# Fitting a minibinder to the strands of CysO

A phenylalanine sits on one of the strands of CysO, a bacterial sulfur carrier protein, offering a binder an aromatic ring to pack against. A script made substitutions in a 93-residue minibinder aimed at this face, building each mutant on the current lead. All structures and outcomes here were computed, and none was tested experimentally.

Target sequence: MSGSDRAVARVHVVLPAYLQRLVGLPATTCTVTVPRGNATVGEVLEVLEGRYPTLRGVLRLPGAGRVKPHLRVFAGTRDVTLDGLQEALPEEVTSGRAELRIVASLSGG

Starting binder: MRRIGGNEVFISPPEVRRYPGEVTLSVFVRIRDRRGNVVEVIIVANKDLRTLRFQLFGMDPEDLLDEEIREALREIVEEAKREFREMFRRLGV

Backbone model:
């Protein structure tokens, strides 16, 4: 229903390379559509995990309110990890101007 | 924009986030080597009442570090740690 485009947000998600390989992603970004009234990290992850079942339990433990400790979530250059999974995404992400990046800790830091 | 060794380095302005009982500082770092290869990392400092902790995050750390980039990153991280400690002091945290 193209007439409802204002009701959804199209979020461009970037995954770490090992997760791109795990899901067989053909491109570096994956676009996820979520309801604009509930455009949160949690909703994006729910859609992503539904699309790629191999991600279930990989990004977060069942019932967890945030991603696993070795992961961080960035809205553009803004770290939103500790805001929690239910916090609304910044407008630059929901508009598609910036990406939602999932990044992993570097060993030996 | 600055250079470290043969690398071009961009470091974002620090982002300050405040949470109940915790403050974080983060910077986004982009390093481009002479060949045009790009490494992106985020340096994060977390401060609660008793602990200051530094972490680095990236897309694929093991595939991305050659010697020259690794040395540049080390220098950037140590500099960021000093800057972040000063910023926490100014914030009264």
């Amino acid at each position: 229903m193209s007439g409802s485009d204002r009701a959804v947000a199209r979020v461009h998600v970037v995954l770490p390379a090992y997760l791109q390989r795990l899901v067989g992603l053909p491109a570096t970004t994956c676009t996820v559509t979520v309801p604009r009234g509930n455009a949160t990290v949690g909703e994006v992850l729910e859609v992503l995990e539904g699309r790629y079942p191999t991600l279930r339990g990989v990004l977060r433990l069942p019932g967890a309110g945030r991603v696993k400790p070795h992961l961080r979530v960035f809205a553009g250059t803004r770290d939103v990890t500790l805001d929690g999974l239910q916090e609304a995404l910044p407008e630059e992400v929901t508009s598609g101007r910036a990406e939602l990046r999932i990044v992993a800790s570097l060993s030996g830091g | 924009m600055r250079r470290i060794g043969g690398n071009e380095v961009f470091i974002s302005p620090p982002e300050v986030r405040r949470y109940p009982g915790e403050v974080t500082l983060s910077v986004f770092v982009r390093i481009r080597d002479r060949r045009g290869n790009v490494v992106e990392v985020i340096i994060v400092a977390n401060k609660d009442l008793r602990t200051l902790r530094f972490q680095l995050f990236g897309m694929d750390p093991e595939d991305l570090l050659d010697e020259e980039i690794r040395e540049a990153l080390r220098e950037i991280v140590e500099e960021a740690k000093r800057e972040f400690r000063e910023m926490f002091r100014r914030l009264g945290v």

That phenylalanine is the target's F74, with R72 and V103 nearby. R78, L82 and D83 lie toward one end of the site, and A104 and L106 toward the other. The starting binder lay across them using mainly its strands 3 to 6.

## The L82 rim and the central strands

The interface after V16->I and E22->K was predicted to be about as stable as before. Binder position 16, on strand 3, had no steady target contact with either side chain. On strand 4, E22 had packed on the target's L82, whereas lysine only grazed it. Tolerance of a charge reversal suggested that this contact was peripheral. The starting design remained the current lead.

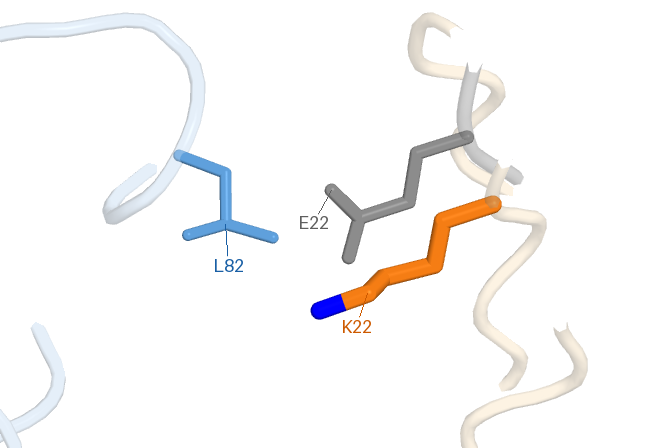
E22->K beside the target's L82, with the old side chain gray, the new one orange and target residues blue. The close-ups each come from a single predicted structure, whose polar contacts are dashed; only those that persist from model to model count as bonds in the text.

When it came to R17->A and F57->Q, predicted binding got worse, and the mutant had no reliable pose. On strand 3, R17 had formed a salt bridge with the target's D83 and packed on R78 despite their like charges. On strand 6, F57 had covered the target's R72, V103, A104 and S105. Losing either the charge or the ring could have been responsible.

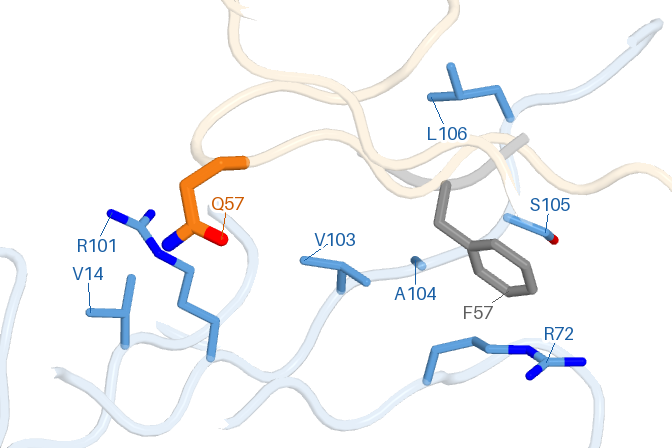
F57->Q laid onto the earlier pose, near the target's R72, V103, A104 and S105.

Carrying E22->T and V44->D, the design was predicted to bind more weakly than the current lead, and could not be placed with confidence. Besides shortening the side chain at L82, this replaced a strand 5 valine that had packed on the target's R72. Aspartate might pair with arginine, but it suits strands poorly and is costly to bury, which may have mattered more.

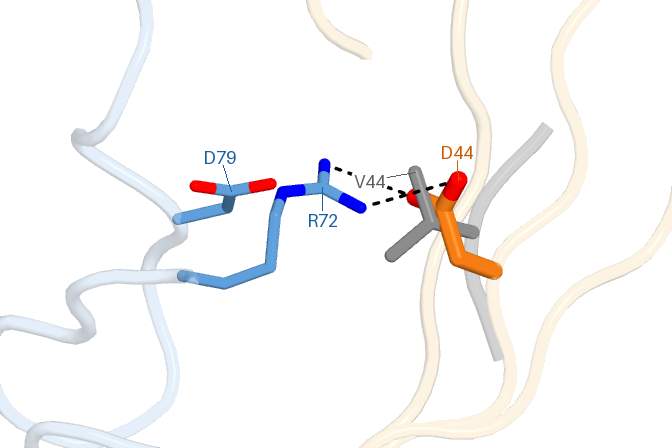
V44->D with the target's R72 and D79.

Predicted binding by the E40->A mutant trailed that of the current lead, with no dependable pose. E40, on strand 5, had only brushed the target's R101, so direct contact explained little. Its negative charge may have helped beside that arginine.

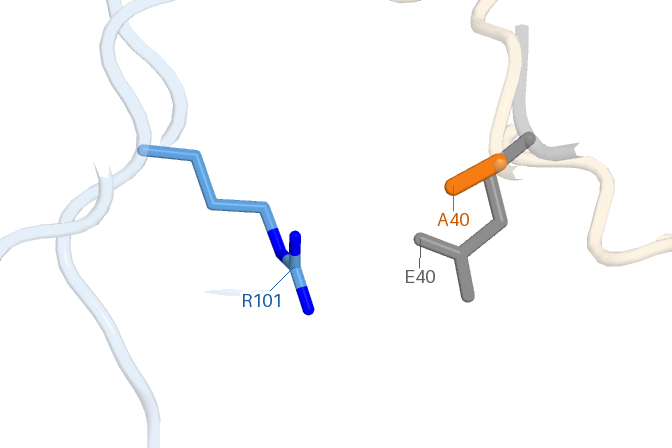
E40->A beside the target's R101.

The modelled interface after Y19->V and G58->W was less stable, and its geometry uncertain. Y19, on strand 3, had packed on the target's L82 and D83 and hydrogen-bonded to D83; valine lacks both the reach and the hydroxyl. G58, on strand 6, had made a backbone hydrogen bond with the target's A104, a close approach that may not have accommodated tryptophan.

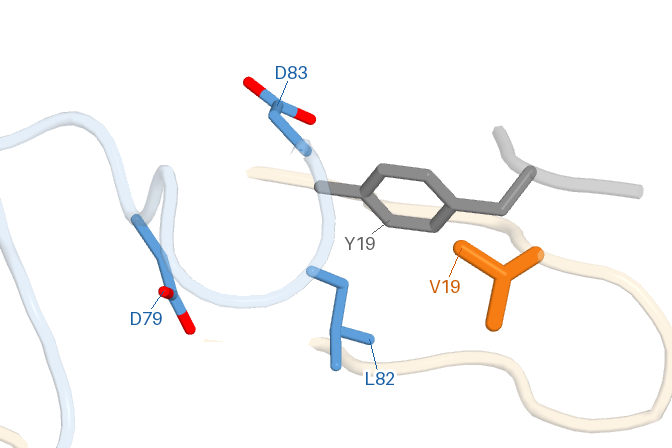
Y19->V with the target's D79, L82 and D83.

With R17->W and L56->Y, computed binding got worse and no convincing pose emerged. Tryptophan could not reproduce the salt bridge to D83. L56, on strand 6, had packed on the target's L106 and shared a backbone hydrogen bond with it, which a larger ring may have disturbed.

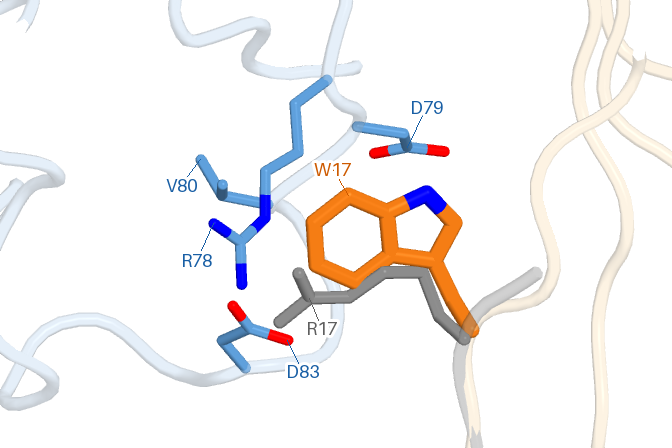
R17->W laid onto the earlier pose, near the target's R78, D79, V80 and D83.

The mutant carrying R17->K and M59->V was predicted to be a weaker binder, again without a settled pose. Lysine kept the charge but gave up arginine's flat, multiply hydrogen-bonding tip. M59, in the loop after strand 6, had reached the target's V14, L15 and V103, probably too far for valine. Every replacement of R17 came with another substitution, so its own importance remained an inference.

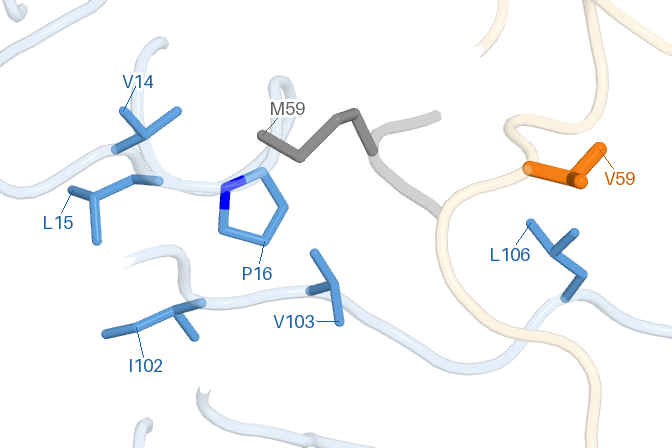
M59->V laid onto the earlier pose, near the target's V14, L15, V103 and L106.

## Strand 6 and its neighbors

Predicted binding by the Q55->M mutant resembled that of the current lead. This strand 6 glutamine had lightly touched the target's P69 and R72, and methionine merely grazed R72. The more hydrophobic side chain found little to pack against and was not kept.

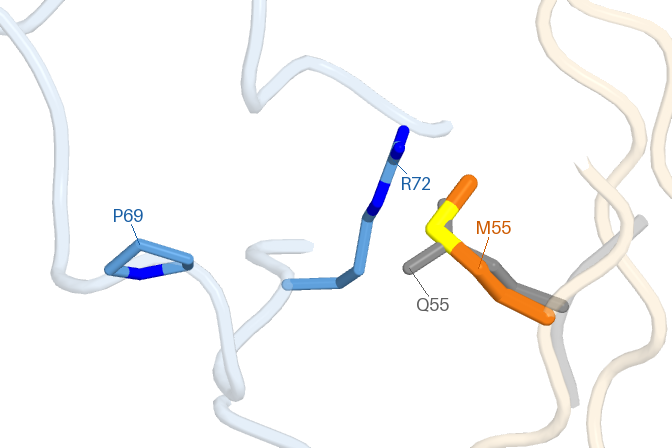
Q55->M with the target's P69 and R72.

The interface after G58->A was predicted to be more stable, and this mutant became the current lead. The backbone hydrogen bond with the target's A104 persisted. Elsewhere, binder F28 gained packing on F74, M59 on R101 and P61 on Y18. Binder L56 lost its backbone bond to L106, and R53 no longer sat near the like-charged R72. Alanine restricts a backbone more than glycine does, and may have settled the strand into a better fit.

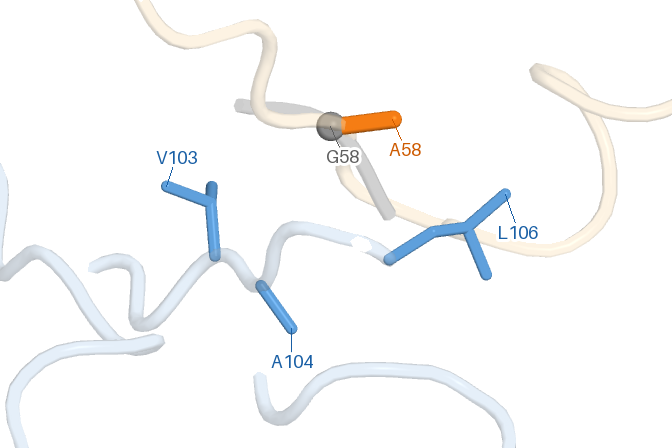
G58->A with the target's V103, A104 and L106.

When it came to I42->V and Q55->M, predicted binding got far worse, leaving no trustworthy pose. I42, on strand 5, had packed on the target's F74 and V103, and valine was one carbon smaller. Q55 had still made only glancing contacts. This pair alone could not show which substitution did the damage.

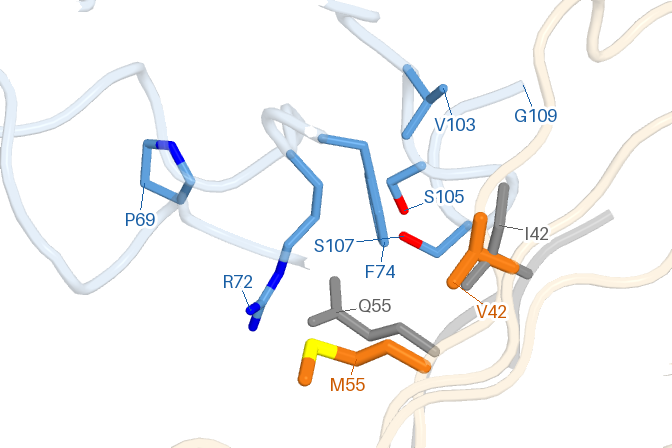
I42->V and Q55->M with the target's P69, R72, F74 and V103.

Carrying A58->W, the design was expected to bind far more weakly than the current lead, and its placement was unresolved. Here tryptophan was tested alone at the position that hydrogen-bonded to the target's A104. The likely reading was that the space could take a methyl group but not an indole.

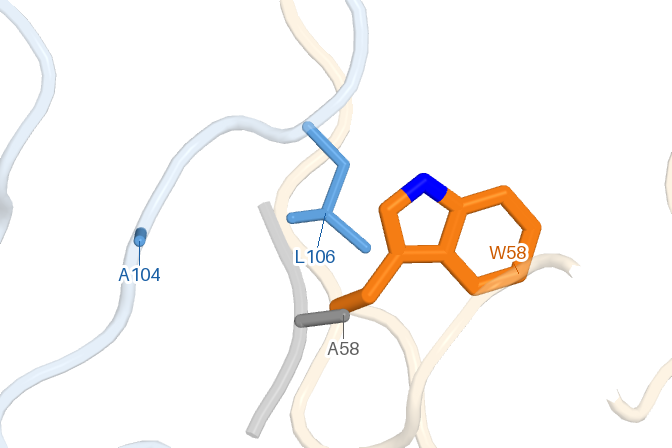
A58->W with the target's A104 and L106.

Predicted binding by the Q55->M mutant, now built on the A58 background, fell far behind the current lead, with no reliable pose. Glutamine's faint contacts with the target's P69 and R72 did not explain this. A substitution that had been neutral earlier was now costly, and could by itself have accounted for the result when paired with I42->V.

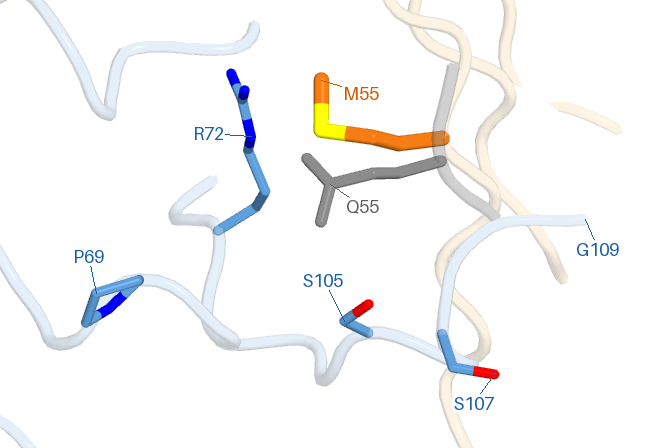
Q55->M with the target's P69, R72 and S105.

The computed interface after A58->I and L65->W was far less stable, with no clear binding mode. Branched isoleucine may have crowded the backbone bond to the target's A104. L65, on helix 1, had packed on the target's L106, where tryptophan could also have been too bulky.

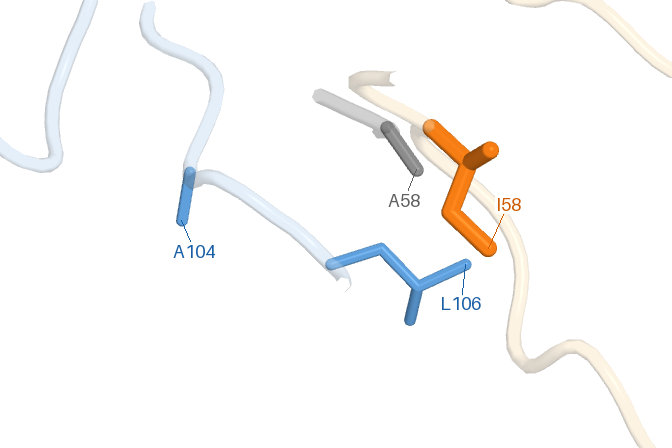
A58->I with the target's A104 and L106.

## Around F74 and T77

With F28->Y and D60->N, predicted binding got far worse and the pose became uncertain. F28, on strand 4, had packed on the target's F74 and T77, where an added hydroxyl might have been buried without a partner. Loop residue D60 had packed on the target's A17, and asparagine removed its charge. The two effects could not be separated.

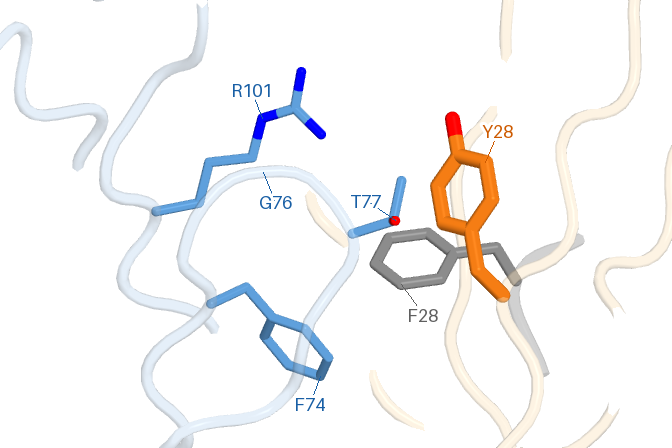
F28->Y with the target's F74, G76, T77 and R101.

Carrying S26->N, the design was predicted to bind much like the current lead. Serine on strand 4 had lacked steady contacts, while asparagine packed on the target's F74 and hydrogen-bonded to the T77 backbone. Binder E15 and Q55 also gained hydrogen bonds, to T77 and R72 respectively. However, the E40 salt bridge to R101, the F57 packing on L71 and the A58 bond to A104 disappeared. Gains and losses apparently cancelled, and the current lead stood.

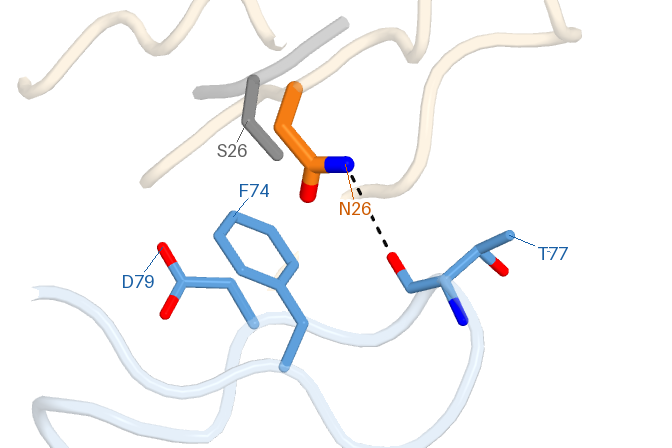
S26->N with the target's F74, T77 and D79.

Modelled binding by the I42->S and L64->F mutant trailed that of the current lead. Serine still touched the target's F74 but lost V103, while phenylalanine on helix 1 packed on L106 as leucine had. Binder L56 and A58 picked up contacts with L106, but F28 lost F74, M59 lost R101 and L65 lost L106. A small polar residue may have suited the hydrophobic center poorly, though it was not tested alone.

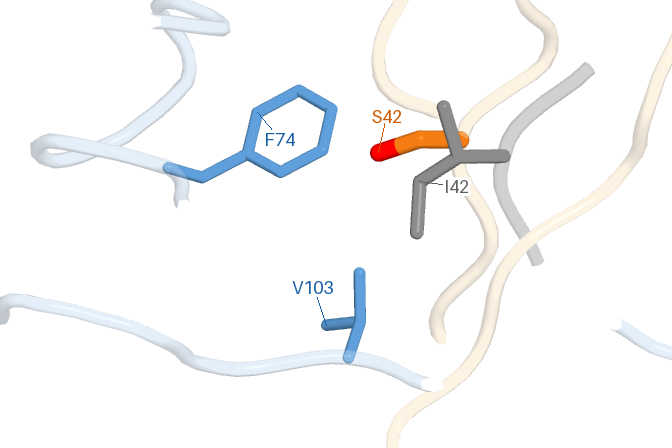
I42->S with the target's F74 and V103.

The interface after I42->V and F57->Y was predicted to be far more stable, making this the current lead. Valine kept the packing on the target's F74 while giving up V103. Tyrosine retained phenylalanine's contacts with L71, R72, V103, A104 and S105, added H70 and hydrogen-bonded to R72. A ring with a polar tip plausibly suited this partly polar patch, although neither substitution was isolated.

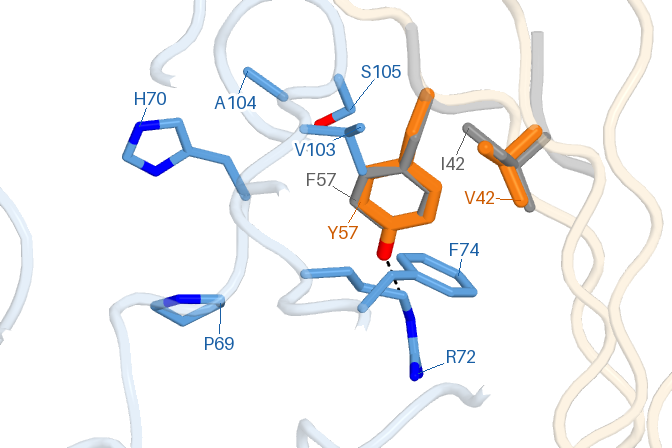
F57->Y and I42->V with the target's H70, R72, F74, V103, A104 and S105.

When it came to E15->T and S26->N, predicted binding got better, and both were kept. On strand 3, E15 had skimmed the target's T77, and threonine skimmed T77 and R78. S26 had by then been packing on F74; asparagine preserved that and added the hydrogen bond to the T77 backbone. Since S26->N had been neutral earlier, the gain could have come from strand-friendly threonine, the changed background or the combination.

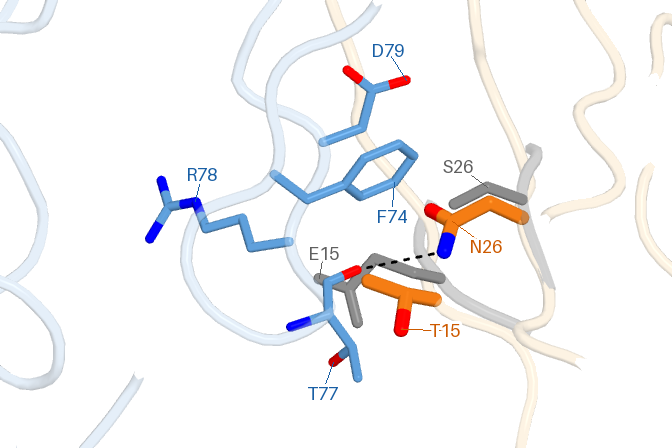
S26->N and E15->T with the target's F74, T77, R78 and D79.

## The whole interface

That last mutant was the best overall. It carried E15->T, S26->N, I42->V, F57->Y and G58->A, had a confidently modelled interface, and was predicted to bind far better than the starting design.

Final binder: MRRIGGNEVFISPPTVRRYPGEVTLNVFVRIRDRRGNVVEVVIVANKDLRTLRFQLYAMDPEDLLDEEIREALREIVEEAKREFREMFRRLGV

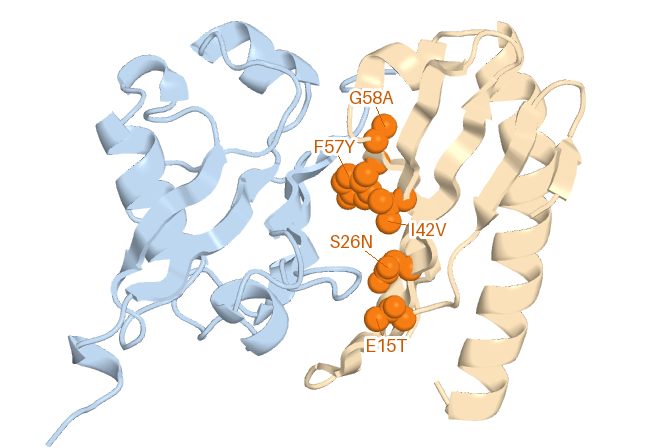
The final complex, with the target pale blue, the binder pale orange and side chains that differ from the start as orange spheres.

The predictions favored covering the target's F74 with binder F28 and a compact aliphatic residue at 42, with N26 bonding to the T77 backbone alongside. They favored tyrosine at 57 across the target's R72 and V103 to S105, and alanine at 58 for the backbone pairing with A104. Around that center, the best design kept R17 and Y19 facing D83, V44 on R72, M59 reaching V14 and V103, D60 paired with R21, and L64 and L65 on L106.

The clearest things to avoid, according to the predictions, were tryptophan at 58, alanine in place of E40, and methionine at 55 once A58 was present. Serine at 42, aspartate at 44, tyrosine at 28 and replacements of R17 also looked unfavorable, but each was seen only alongside another substitution.